Scientist: The starting design is an 81-residue minibinder against a phosphopantetheine-binding protein from Betaproteobacteria.

Target: MNAIDLIREFLKDHLGLDPEVVTPELVLADIGVDSLMLLELIFEFEDRCGITLSSGLKSPQTVGEMVALMDQLWREKD

Starting design: SPEERLERGVEEVKETLPVLQAAAARLRKRVDSLPDNLVESSLSDIGRMVEEQPHTPETVAMFESRLESVRDAIERIEAAL

Predicted structure:
Amino acid sequence: MNAIDLIREFLKDHLGLDPEVVTPELVLADIGVDSLMLLELIFEFEDRCGITLSSGLKSPQTVGEMVALMDQLWREKD
Amino acid sequence: SPEERLERGVEEVKETLPVLQAAAARLRKRVDSLPDNLVESSLSDIGRMVEEQPHTPETVAMFESRLESVRDAIERIEAAL
């Protein structure tokens, strides 16, 4: 599973953002990722990777935090 | 008229918003998860947008689209319970 590539694809599709400018330090709010878009991304991850979200997770602020969230969900899949 | 269609669209969003907020609140009582918090935040954002942004065909279409997306999210979360 390559969470950063999925996130880059999502941001390109929804915001037209060049994947090459998507770095871990990028602040999601600065590029227009609000709560609804984040929710849609999480559901996209569920759909493509077959996971179920677990409780107690913190909302990510940066791309890197979102990668960490996706990696955590992937590790907890089973 | 265009103005009447716009006004009806805004009114429909304003009428639907509290219904979805009540559904989201019921979900939060049952499930403490990230998607539930994002649902409530998304609804709060829509309410703020309706109050703060100009009401044009473009903004009303955006309000409606966001509201429908949140409705779909609520239904998806409910189905997973």
């Amino acid at each position: 599973m390559n969470a950063i590539d999925l996130i880059r694809e999502f941001l390109k599709d929804h915001l037209g953002l060049d994947p090459e400018v998507v770095t871990p330090e990028l602040v999601l709010a600065d590029i227009g990722v609000d709560s609804l878009m984040l929710l849609e991304l999480i559901f996209e991850f569920e759909d493509r990777c077959g996971i179920t979200l677990s409780s107690g997770l913190k909302s990510p602020q940066t791309v890197g935090e979102m990668v960490a969230l996706m990696d955590q969900l992937w590790r907890e899949k089973d | 008229s265009p103005e009447e269609r716009l006004e009806r669209g805004v009114e429909e969003v304003k009428e639907t918003l509290p219904v979805l907020q009540a559904a989201a609140a019921r979900l939060r009582k049952r499930v403490d998860s990230l998607p539930d918090n994002l649902v409530e935040s998304s609804l709060s954002d829509i309410g703020r947008m309706v109050e703060e942004q100009p009401h044009t065909p473009e903004t009303v279409a955006m309000f409606e689209s966001r509201l429908e997306s949140v409705r779909d999210a609520i239904e998806r979360i409910e189905a997973a319970l």

How does it sit?

Colleague: Nothing here is measured: a model predicts the structures and judges each effect from the interface. The binder's second and third helices cover a hydrophobic patch that includes target L36, L39, I42 and F43. At its edges, binder R66 pairs with target D34, and binder R76 with target E46 and D47.

Scientist: What does the first round, E7I+D36A, do?

Colleague: Neither binder residue, in helices 1 and 2 respectively, has a steady target contact. By the model, the result is more likely to bind, so both substitutions carry forward. The new residues have no steady contacts either, leaving the gain unexplained.

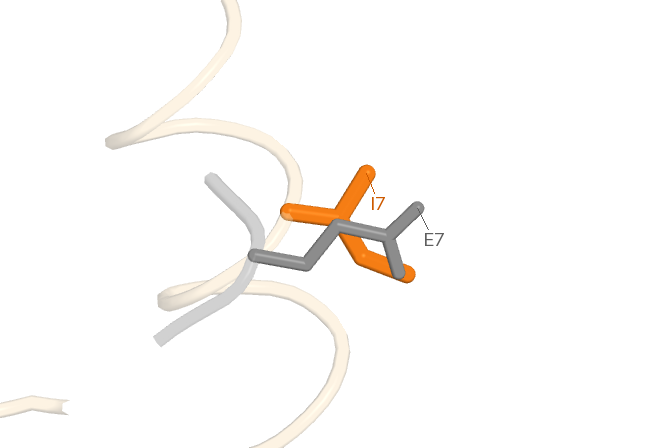
E7I, with no target residue near enough to draw; close-ups show old side chains in gray, new ones in orange and target residues in blue. These views use one predicted model apiece and draw its polar contacts as dashes; the discussion ignores those that don't recur across predictions.

Scientist: And D32G+L38Q?

Colleague: Binder loop residue D32 grazes target S55 and G56, while binder L38, in helix 2, rests against target S35, L38 and L39. The model finds this pair far less likely to bind. G32 skims target S54 and S55, and Q38 keeps leucine's neighbors, adding hydrogen bonds to target S35 and S59. A polar amide may suit those target leucines poorly, though this round cannot separate the substitutions.

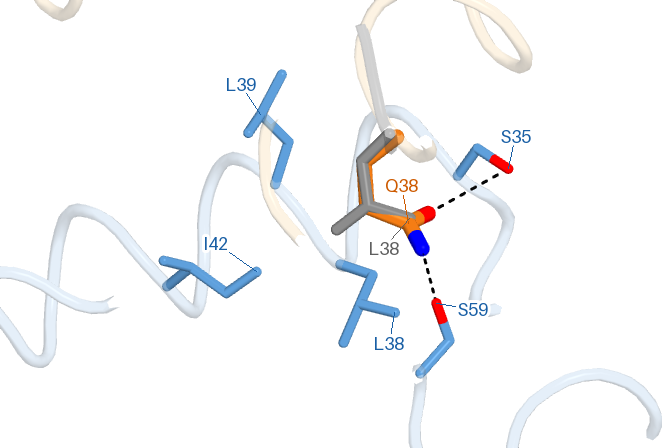
L38Q beside target S35, L38, L39, I42 and S59.

Scientist: What about D45N+V70A?

Colleague: Binder D45, in helix 2, lightly touches target D34 and S35, and binder V70, in helix 3, brushes target L36. Binding is predicted to be less likely than for the best design so far. N45 still grazes target S35, and A70 target L36. Such faint contacts don't explain the loss.

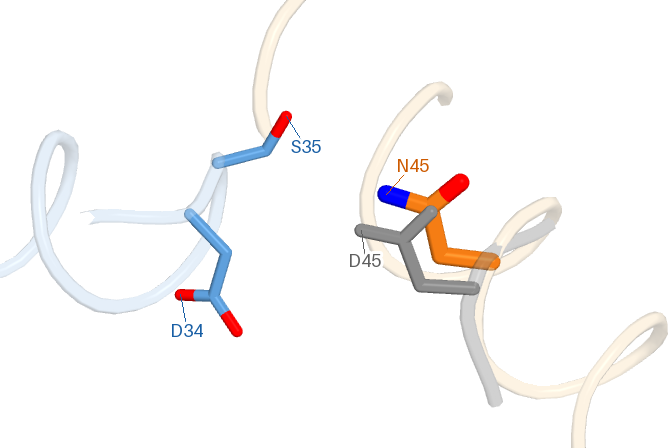
D45N near target D34 and S35.

Scientist: How does L38N fare?

Colleague: It replaces the binder leucine lying against target S35, L38 and L39, and the model rates it much less likely to bind. Asparagine retains only target L39, probably being too short and polar to fill the site.

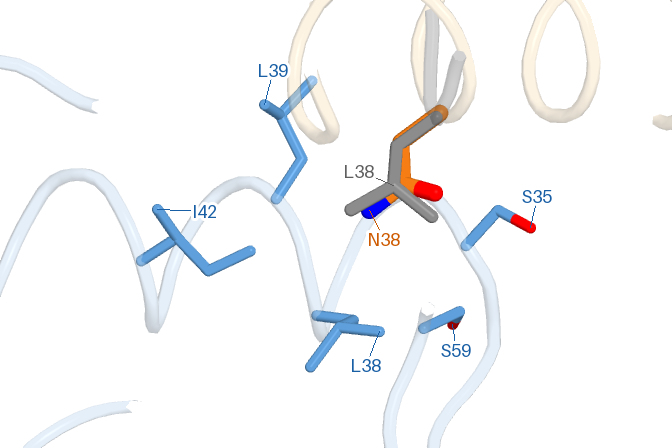
L38N with target S35, L38, L39, I42 and S59.

Scientist: And L38V, at that same leucine?

Colleague: Also far less likely to bind, by the model. Valine meets target S35 and L39 but misses target L38. Binder D45 gains a hydrogen bond to target S35, while binder S42 stops packing against target L36. Hydrophobicity alone seems insufficient without leucine's reach and shape.

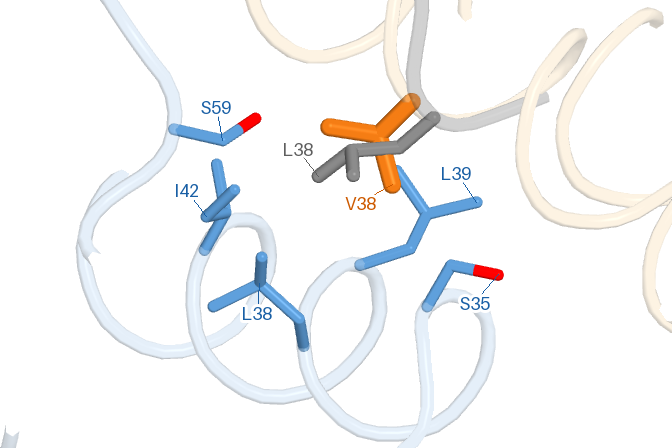
L38V among target S35, L38, L39, I42 and S59.

Scientist: What happens with A73L?

Colleague: Binder A73, in helix 3, sits against target L39 and F43. The substitution makes binding less likely in the model. Leucine touches the same pair, but binder R76 loses its hydrogen bond to the backbone of target F43. The extra bulk may disturb a close fit.

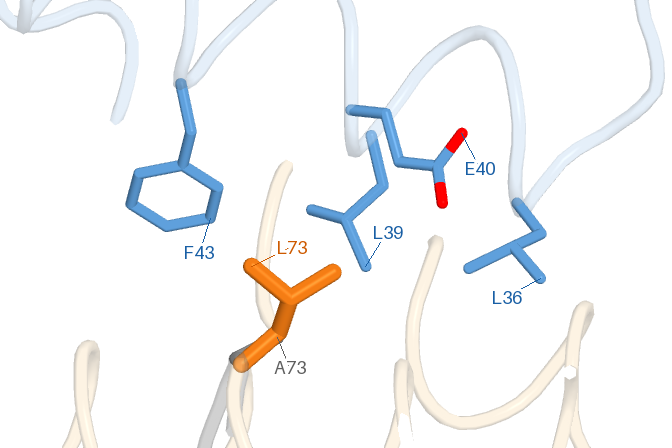
A73L facing target L36, L39, E40 and F43.

Scientist: And R66M, on the same helix?

Colleague: Binder R66 forms a salt bridge with target D34 and leans on target L36. This design is predicted less likely to bind. Methionine preserves the packing but cannot pair with aspartate, which suggests the charge matters.

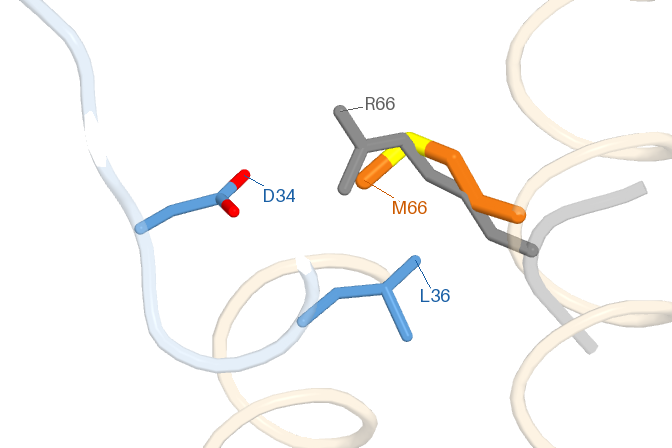
R66M beside target D34 and L36.

Scientist: What does D32E do?

Colleague: Binder D32 just reaches target S55 and G56. The modelled chance of binding is about the same, so aspartate stays. Glutamate keeps the charge and the same glancing contacts, presumably changing little for the target.

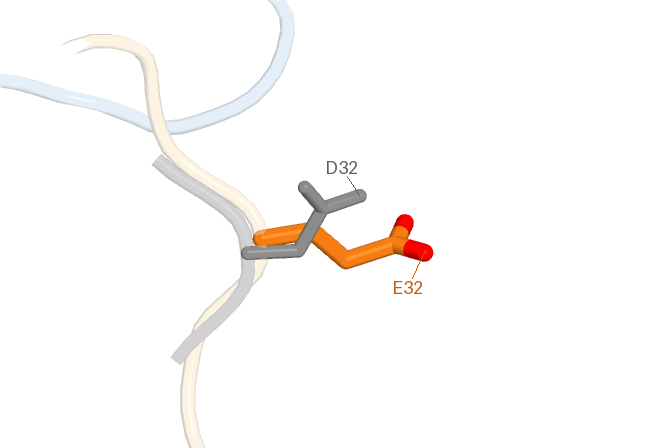
D32E, with no target residue close enough to show.

Scientist: How about S33T+S41Q?

Colleague: Binder S33, in the loop, skims target S54 and S55, and binder S41, in helix 2, skims target S35. The model sees no real difference, and neither is kept. T33 now packs against target S55 and Q41 against target S35, but closer contact with these serines apparently adds little.

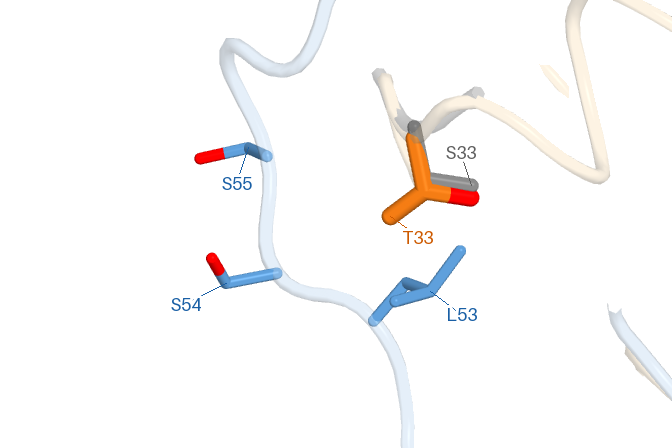
S33T near target L53, S54 and S55.

Scientist: And L34G?

Colleague: Binder L34, early in helix 2, nestles against target I42, K58 and S59. With glycine, the design is less likely to bind, by the model. A backbone hydrogen bond to target L57 appears, but probably cannot repay the lost side-chain packing.

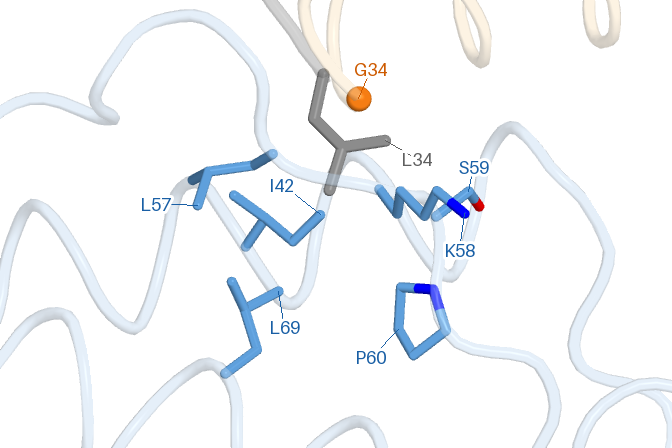
L34G with target I42, L57, K58, S59, P60 and L69.

Scientist: What comes of D32H+S42Y?

Colleague: Binder D32 brushes target S55 and G56. Binder S42, in helix 2, packs against target L36 and hydrogen-bonds to its backbone. The prediction makes binding far less likely. H32 keeps the light contacts, while Y42 lies against target S35 and L36 without that bond. Binder S41 gains a hydrogen bond to target S35, but binder R66 and A73 lose packing with target L36 and L39, respectively. Tyrosine may crowd the interface, although its effect isn't isolated.

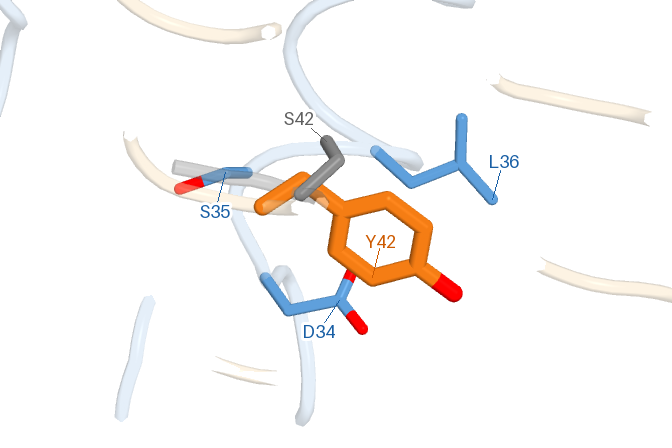
S42Y beside target D34, S35 and L36.

Scientist: And P35H?

Colleague: Binder P35, in helix 2, rests on target L53. The model calls the histidine version more likely to bind, making it the best design so far. H35 hydrogen-bonds to target E46 and packs against target L53 and S54. Binder I77 and A80 now reach target L53 too, and binder D32 settles against target S55, though binder A73 loses target L39. The ring seems to suit a spot where hydrophobic surface meets an acid.

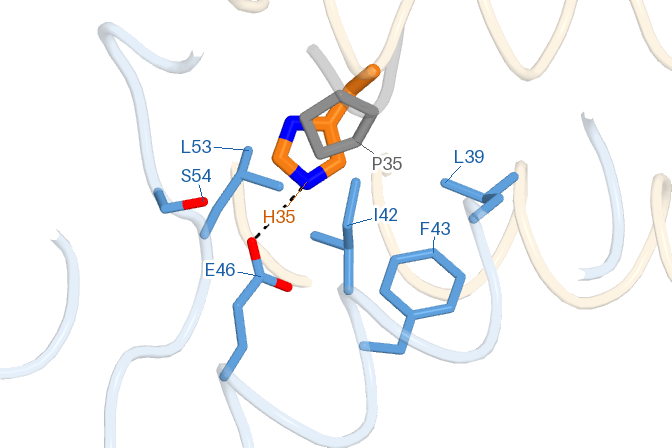
P35H among target L39, I42, F43, E46, L53 and S54.

Scientist: What about H35G?

Colleague: That removes the ring touching target E46, L53 and S54, and binding becomes much less likely in the model. Glycine only grazes target L39. The contacts that binder D32, I77 and A80 just gained disappear, while binder A73 regains target L39. Lost side-chain contacts probably explain it, and glycine may also loosen the helix.

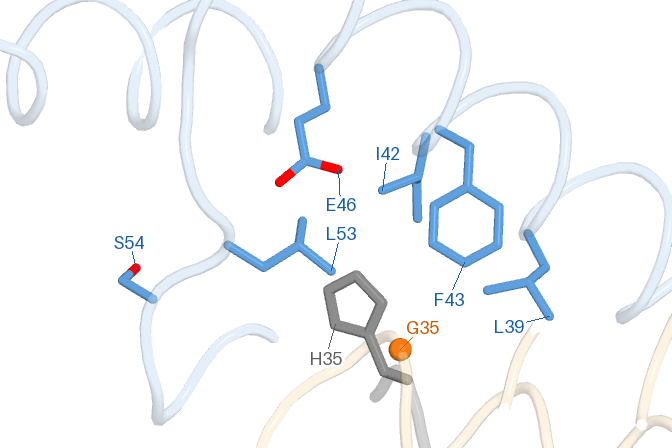
H35G with target L39, I42, F43, E46, L53 and S54.

Scientist: How does N37R fare?

Colleague: Binder N37, in helix 2, has no steady target partner. The new design is predicted more likely to bind, and R37 carries forward. Arginine merely brushes target L57, but binder H35 gains packing with target L39, F43 and E46. Binder D32 and L81 lose packing with target S55 and L53, respectively. The benefit may be indirect, through better seating of the histidine.

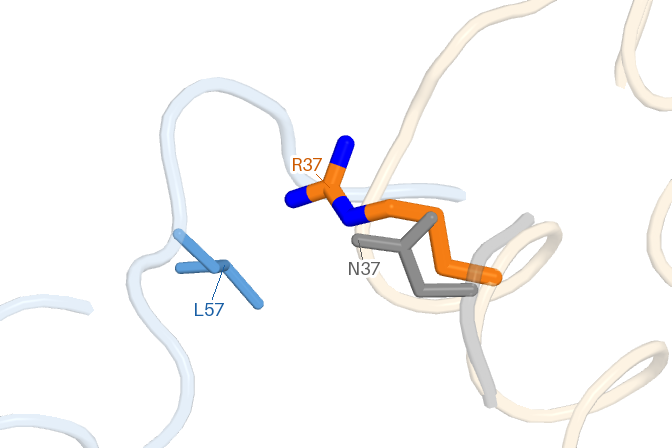
N37R near target L57.

Scientist: And H35P, with R37 present?

Colleague: Binder H35 now contacts target L39, F43, E46, L53 and S54. Restoring proline leaves the design far less likely to bind, by the model. Proline holds only target L53, which binder I77 and A80 lose. Binder L34 gains target L53 and K58, and binder R37 hydrogen-bonds to the backbone of target L57, but these apparently cannot replace histidine's packing and hydrogen bond.

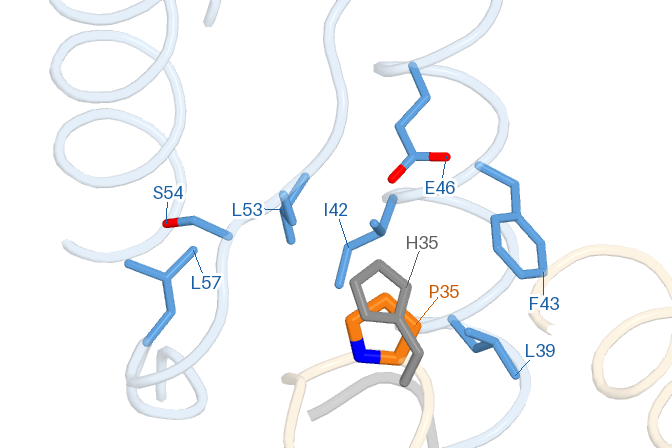
H35P beside target L39, I42, F43, E46, L53, S54 and L57.

Scientist: What does L38S do?

Colleague: Binder L38 still lies against target S35, L38 and L39. The model judges the serine version less likely to bind, so leucine stays. Serine keeps only target L39, although binder H35 gains target I42. A small polar residue probably leaves the site underfilled.

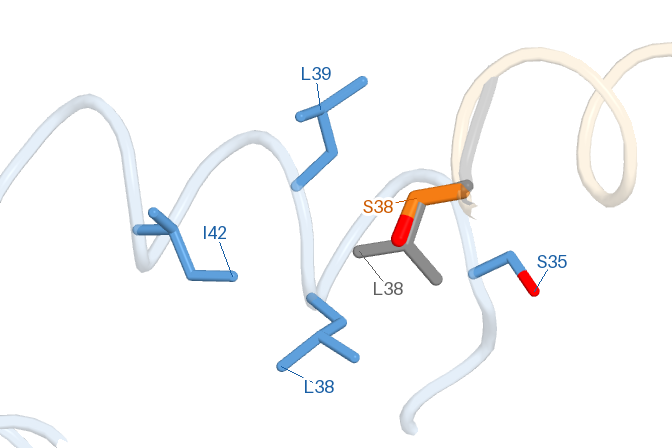
L38S with target S35, L38, L39 and I42.

Scientist: Which design is best overall?

Colleague: The one carrying E7I+P35H+D36A+N37R. By the model, it is far more likely to bind than the start, and its interface is predicted with confidence.

Final design: SPEERLIRGVEEVKETLPVLQAAAARLRKRVDSLHARLVESSLSDIGRMVEEQPHTPETVAMFESRLESVRDAIERIEAAL

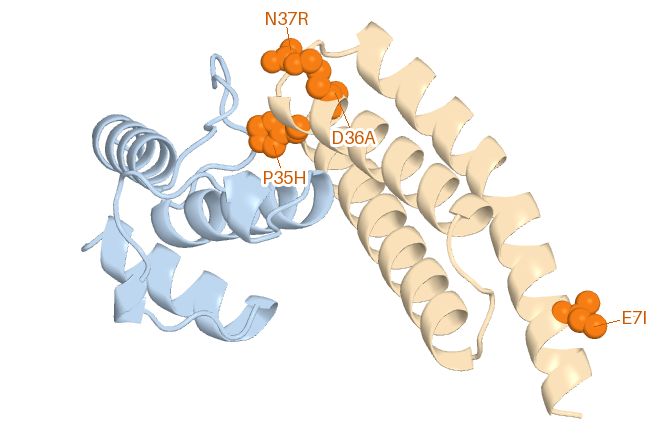
The final complex, with the target pale blue, the binder pale orange and side chains that differ from the start as orange spheres.

Scientist: So what does this target want from a binder?

Colleague: The predictions favor closely fitted packing with polar partners at the edges. On binder helix 2, that means leucine at 34 against target I42, histidine at 35 between target E46 and L53, and leucine at 38 against target L38 and L39. Arginine at 37 helps, perhaps indirectly. On helix 3, they favor arginine at 66 for target D34 and a small alanine at 73 against target F43. Binder R76 and I77 also cover F43, but go untested.

They disfavor polar or shorter residues at binder position 38, glycine at 34 or 35, proline at 35, losing the charge at 66, and bulk at 73 and possibly 42, where serine bonds to the target backbone. In these predictions, a new hydrogen bond does not make up for losing a well-fitted side chain.